# Shaping a minibinder for a DUF4240 protein

The target is a DUF4240 domain-containing protein from Actinomycetes. Its binding site spans helices and loops, mixing acidic side chains with aromatic and other nonpolar ones.

Target sequence: MEKAGESVEERFAHRQLTRKEQALMNDHEFWALVSLARRDPPATDQAAFAPLEEELARRGEAEIKEFEDILAQRLYDLDRSELAAVPSAATGLPLSSDSLLYYRAAVVLAGEQAYRSVLEDPEKFGSSTGTGGPEAEFLLYVAQHAYENSTGKEWEHVSPVDYETGSNPAGWS

Starting binder, 67 residues with three helices: NRLIEIADELLGFVFDAIDELIALIIVAREGGGAESAQRLRSTPKFREEHYPSHEAIRQRVRELLAQ

Structure prediction before any mutation:
Amino acid sequence: MEKAGESVEERFAHRQLTRKEQALMNDHEFWALVSLARRDPPATDQAAFAPLEEELARRGEAEIKEFEDILAQRLYDLDRSELAAVPSAATGLPLSSDSLLYYRAAVVLAGEQAYRSVLEDPEKFGSSTGTGGPEAEFLLYVAQHAYENSTGKEWEHVSPVDYETGSNPAGWS
Amino acid sequence: NRLIEIADELLGFVFDAIDELIALIIVAREGGGAESAQRLRSTPKFREEHYPSHEAIRQRVRELLAQ
Repeated sequence: MEKAGESVEERFAHRQLTRKEQALMNDHEFWALVSLARRDPPATDQAAFAPLEEELARRGEAEIKEFEDILAQRLYDLDRSELAAVPSAATGLPLSSDSLLYYRAAVVLAGEQAYRSVLEDPEKFGSSTGTGGPEAEFLLYVAQHAYENSTGKEWEHVSPVDYETGSNPAGWS
Repeated sequence: NRLIEIADELLGFVFDAIDELIALIIVAREGGGAESAQRLRSTPKFREEHYPSHEAIRQRVRELLAQ
């Protein structure tokens, strides 16, 4: 009876799905999505993020949540005292906790090479900060906007990590 | 425009403090404290709701400095 239990094929399919949950959106796909919001020179308004929000909405709820989880992880990996200690290249001043978050978002928005360069060498964080303030804060809103605008439901998704400044124990030793 | 850049970064500390105060007032009505306030101000809805007031202040400061 098909309803009484799982076949071997169903168990393998179930196990493969579990293994692939972390890889549904690969690194190339994530960075390609982020690039939809990138501008040269960097955008100063929310409109630059509309193409990314629209594409995520087209892909659906699972992809929206996956994008948010990957974004949160990338920001979490940059949540380190070494970055917080780097003075702004423009001013020589330290950054507030929220500004640190928004400039970490700017590093992600700048793309994979910029992201990995800062991750490997925190001193480059200062050269990645823009002049005129934290312009990448809207990247944090993209998944919620895409979800709520396309489904009409309230965004309640919680990522595996908290990307707020100071939340990564390994980064603050 | 070094003065503008300095002002923008100092305003970051001001905005962090203002947002924390607002969040504390909101959660205190329901018996919440600093942990609840941090969770509230860490939501995209809260950040987006307060962005226009931050931007208005930045624009005014930039106008005064651009003379």

All structures and binding outcomes here are computed, not measured. Below, "position" always refers to the binder, while names such as D98 denote target residues. Each candidate is made from, and compared with, the baseline: the best design so far.

## 1. Positions 45, 48 and 51

What happens with K to R at position 45, E to R at 48 and Y to R at 51, all in helix 3? The lysine grazes Q144 and E148, the glutamate hydrogen-bonds to Q46 and H145, and the tyrosine rests against E137 and F138.

Prediction: The candidate is a poorer predicted binder, with no reliable placement. Losing the glutamate and tyrosine contacts may contribute.

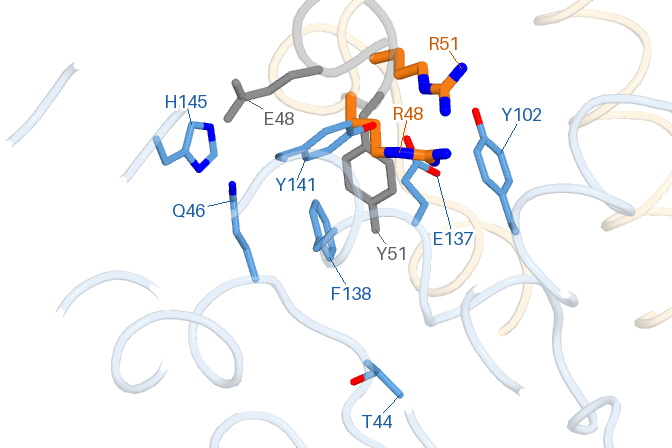
Arginines at positions 48 and 51 overlaid on the baseline pose near Q46, F138 and H145, with old side chains gray, new ones orange and target residues blue. Here and below, any dashes link polar atoms that lie close in one sampled model; the text counts only contacts that most of the models share.

## 2. Position 45

What does K to E at position 45 do, given the lysine's light contact with Q144 and E148?

Prediction: It comes out behind. Glutamate brushes only Q144, and contacts elsewhere disappear, including position 42's hydrogen bond to E164. Repulsion from E148 is a plausible cause.

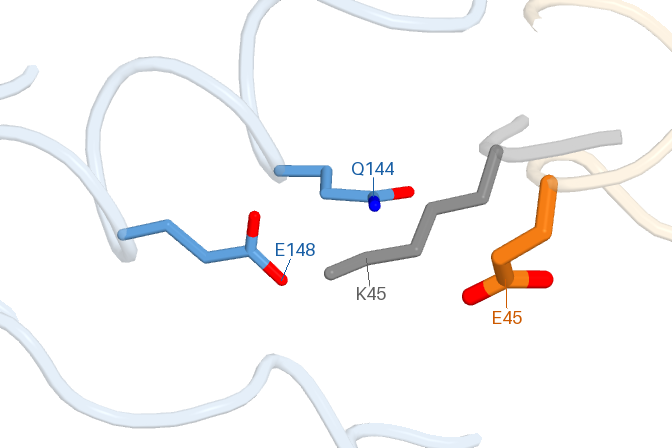
K to E at position 45, beside Q144 and E148.

## 3. Positions 13, 42 and 51

How about F to L at position 13 (helix 1), S to V at 42 (helix 2) and Y to F at 51? The phenylalanine lies against P94, L95 and S96, the serine hydrogen-bonds to E164, and the tyrosine meets E137 and F138.

Prediction: This is a far poorer predicted binder, and its placement is uncertain. Removing a ring and two hydroxyls may cost both packing and polar contacts.

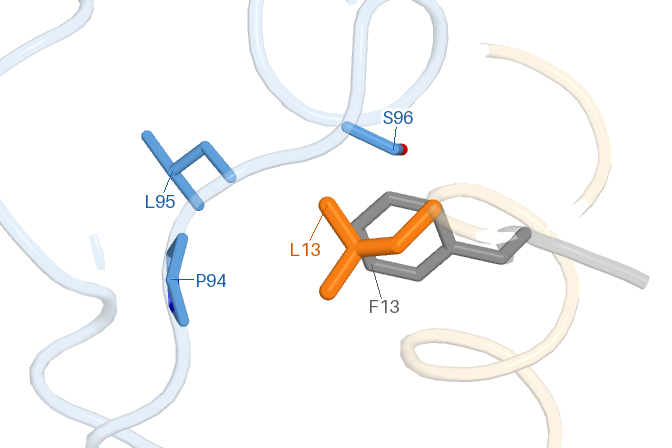
F to L at position 13, beside P94, L95 and S96.

## 4. Position 45

What follows from K to Q at position 45, neutralizing the side chain that grazes Q144 and E148?

Prediction: The candidate comes out behind, without a dependable pose. Together with the glutamate result, this suggests that positive charge near E148 helps.

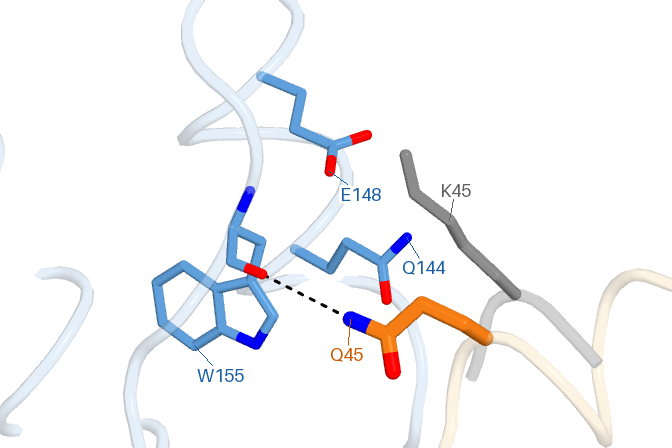
K to Q at position 45, near Q144, E148 and W155.

## 5. Position 20

Does E to D at position 20 matter, when this helix 1 glutamate has no lasting target contact?

Prediction: It gives a better predicted binder, which becomes the baseline. Aspartate makes no lasting contact either, while position 6 loses L93 and position 44 loses Y141. The contacts do not explain the gain.

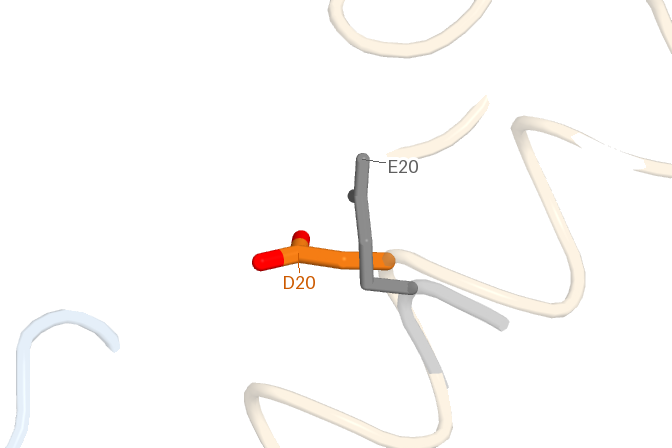
E to D at position 20, with no target residue close enough to draw.

## 6. Positions 5 and 45

What about E to I at position 5 (helix 1) with K to R at 45? The glutamate skims A90 and T91, and the lysine now skims Q144 and E154.

Prediction: The pair comes out far behind. The binder shifts, with isoleucine against G130 and arginine brushing S97. Position 16 gains a hydrogen bond to S97 but loses those to S96 and the D98 backbone, possibly a costly trade.

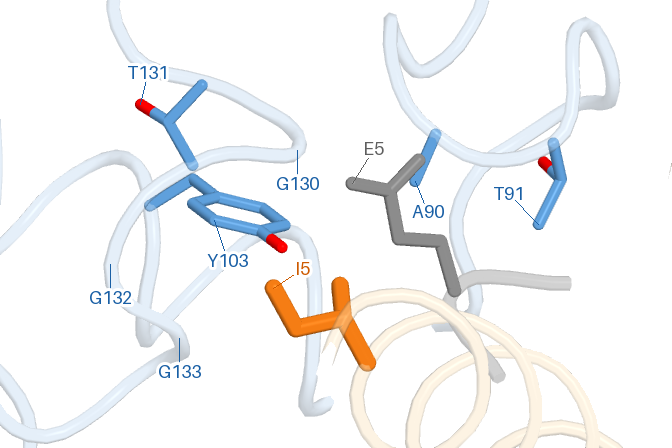
E to I at position 5, near A90, T91 and G130.

## 7. Position 13

How does F to Y at position 13 fare, adding a hydroxyl to the ring against P94, L95 and S96?

Prediction: The result is a poorer predicted binder. Tyrosine keeps the packing and adds hydrogen bonds to the P94 and L95 backbone, so the contacts leave the decline unexplained.

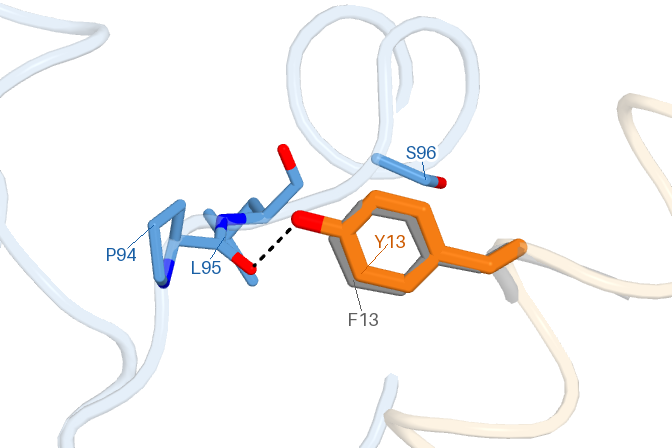
F to Y at position 13, beside P94, L95 and S96.

## 8. Position 12

What does G to Q at position 12 do in helix 1, where glycine's backbone hydrogen-bonds to S96?

Prediction: It comes out ahead and is carried forward. Glutamine trades that bond for packing against D98 and S99, probably filling space that glycine leaves empty. Position 45 also gains a backbone hydrogen bond to Q144.

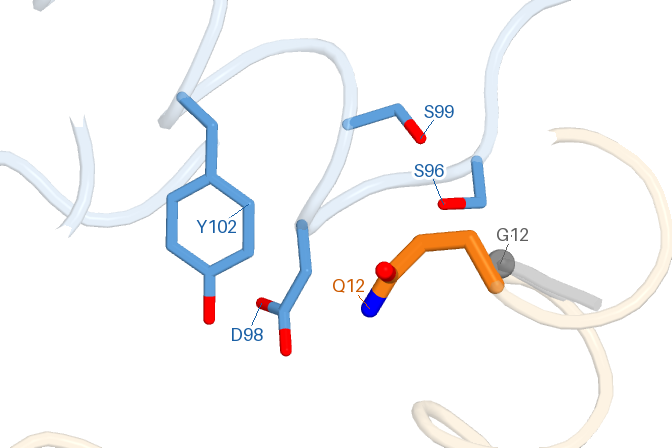
G to Q at position 12, near S96, D98, S99 and Y102.

## 9. Positions 12, 50 and 51

What follows from Q to P at position 12, H to K at 50 (helix 3) and Y to H at 51? The glutamine meets D98 and S99, the histidine has no stable partner, and the tyrosine meets E137 and F138.

Prediction: This candidate comes out behind. Proline only grazes S96 and S99, lysine finds no partner, and the new histidine keeps the packing while hydrogen-bonding to E137. Proline may disturb helix 1, though its effect is not isolated.

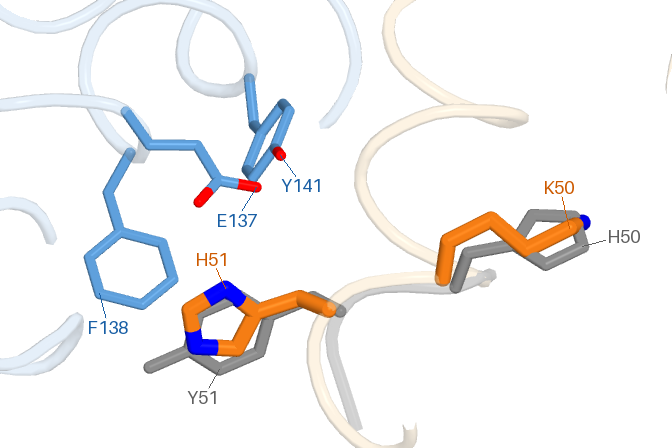
Y to H at position 51 and H to K at 50, with E137, F138 and Y141.

## 10. Positions 38, 42 and 48

How about Q to A at position 38 (helix 2), S to R at 42 and E to P at 48? The glutamine brushes E164, the serine rests against it, and the glutamate contacts Y141 and hydrogen-bonds to H145.

Prediction: A far poorer predicted binder results, with no trustworthy pose. Proline cannot replace glutamate's hydrogen bond and may distort helix 3, but the other substitutions could contribute.

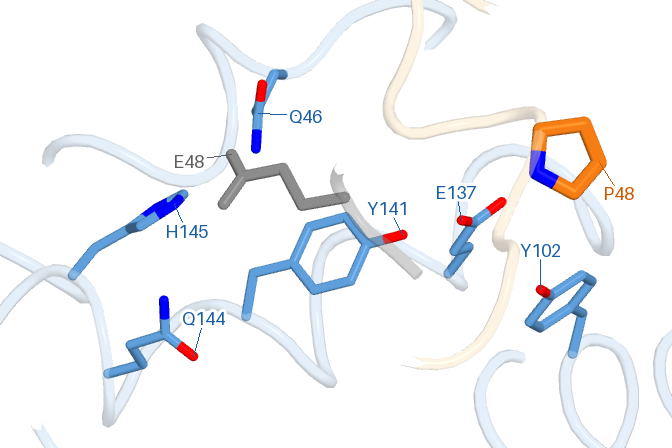
E to P at position 48, overlaid on the baseline pose near Y141 and H145.

## 11. Positions 5, 16 and 45

What happens with E to D at position 5, D to Q at 16 (helix 1) and K to F at 45? The glutamate skims A90, the aspartate hydrogen-bonds to S96 and the S97 and D98 backbone, and the lysine's backbone bonds to Q144.

Prediction: The candidate comes out far behind and cannot be placed reliably. Aspartate suits the exposed backbone amides at the start of a target helix, so its loss is one suspect.

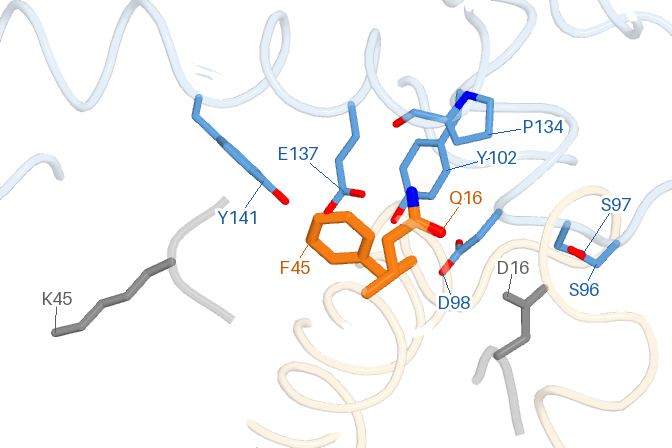
D to Q at position 16 and K to F at 45, overlaid on the baseline pose with S96, S97, D98 and Y141.

## 12. Position 51

What does Y to E at position 51 do, replacing the ring against E137 and F138?

Prediction: It makes a poorer predicted binder. The packing disappears and a negative charge sits near E137, both likely penalties.

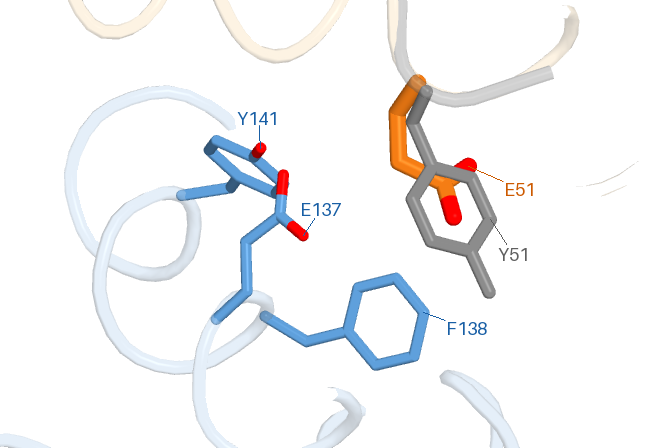
Y to E at position 51, near E137, F138 and Y141.

## 13. Positions 6, 47 and 48

What about I to T at position 6 (helix 1), R to Y at 47 (helix 3) and E to K at 48? The isoleucine touches A90 and T91, the arginine forms salt bridges with D98 and E164, and the glutamate meets Y141 and H145.

Prediction: These come out far behind, leaving the pose uncertain. Tyrosine cannot form those salt bridges, which may be part of the reason.

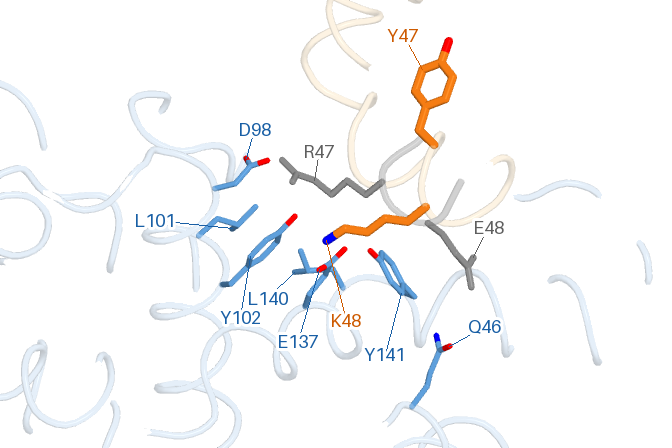
R to Y at position 47 and E to K at 48, overlaid on the baseline pose near D98, Y102 and Y141.

## 14. Positions 9, 13 and 21

How do E to D at position 9, F to Y at 13 and L to I at 21 fare together in helix 1? The glutamate touches S88 and T91 and hydrogen-bonds to Y103, the phenylalanine meets L95 and S96, and the leucine has no lasting target contact.

Prediction: This is a better predicted binder and the new baseline. Aspartate hydrogen-bonds to S88 and Y103, tyrosine bonds to the P94 backbone, and isoleucine remains without a partner. Since tyrosine alone falls behind in candidate 7, the gain probably depends on the accompanying substitutions or the changed baseline.

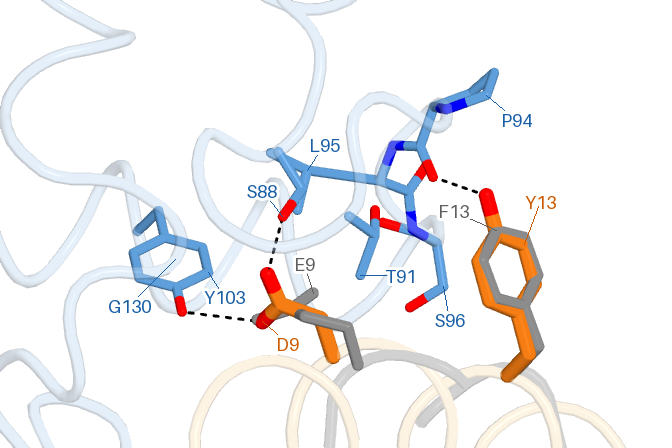
E to D at position 9 and F to Y at 13, near S88, P94 and Y103.

## 15. Positions 38, 42 and 45

What follows from Q to H at position 38, S to R at 42 and K to Q at 45? The glutamine grazes E164, the serine lies against it, and the lysine's backbone bonds to Q144.

Prediction: The candidate comes out far behind. Histidine hydrogen-bonds to E164, arginine forms salt bridges with D98 and E164, and glutamine bonds to E148. However, the binder shifts, and position 9 loses its bond to Y103 and position 12 its packing against D98. The new contacts may compete with the earlier fit.

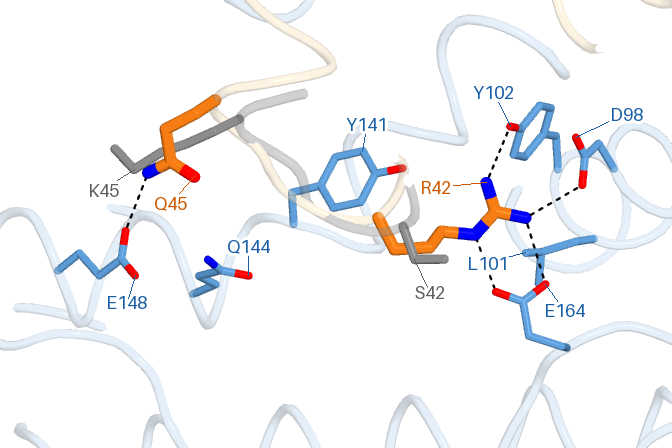
S to R at position 42 and K to Q at 45 near D98, E148 and E164, with the old binder overlaid on the new pose.

## 16. Positions 49 and 50

Do E to Q at position 49 and H to Q at 50 matter, when neither helix 3 residue steadily touches the target?

Prediction: The pair comes out ahead and is kept. Neither glutamine makes a lasting contact, though position 47 gains packing against Y102, so the benefit may be indirect.

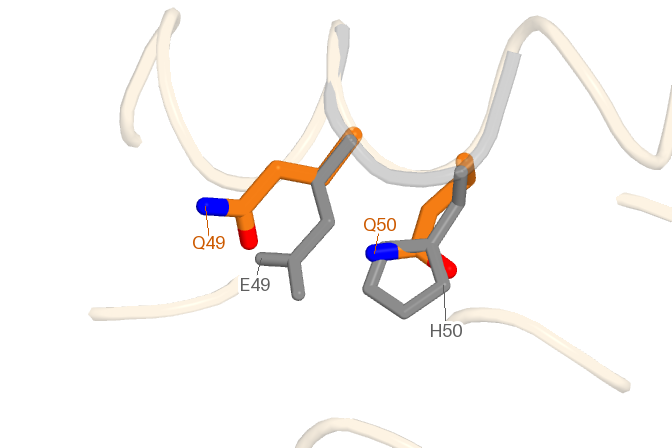
Glutamine substitutions at positions 49 and 50, with no target residue close enough to draw.

## What the target favors

Candidate 16 is the overall best, a far better predicted binder than the start, with a confidently modelled interface. It carries the substitutions from candidates 5, 8, 14 and 16.

Final sequence: NRLIEIADDLLQYVFDAIDDIIALIIVAREGGGAESAQRLRSTPKFREQQYPSHEAIRQRVRELLAQ

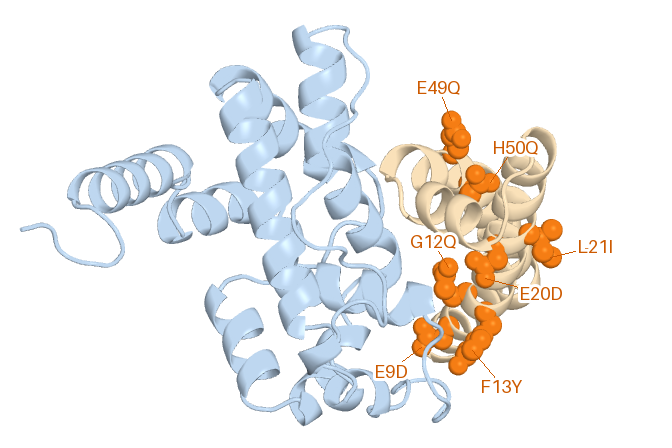
The final complex, with the target pale blue, the binder pale orange and side chains that differ from the start as orange spheres.

Along helix 1, the predictions favor a design with nonpolar side chains at positions 6 and 10 against T91, a hydrogen-bonding aspartate at 9, glutamine at 12 against D98 and S99, an aromatic ring at 13 along P94 to S96, and aspartate at 16 meeting the target backbone.

In helices 2 and 3, the favored design pairs arginines at 41 and 47 with D98, the latter also reaching E164. It keeps a small serine at 42, lysine at 45 near E148, glutamate at 48 against H145, and an aromatic ring at 51 on F138. Single substitutions support the choices at 12, 45 and 51, while the others rest on modelled contacts or combined changes.

The predictions disfavor an acid at 45 or 51, combinations that put proline in the contacting helices, and those that shift the binder at the expense of existing contacts, even when new hydrogen bonds form.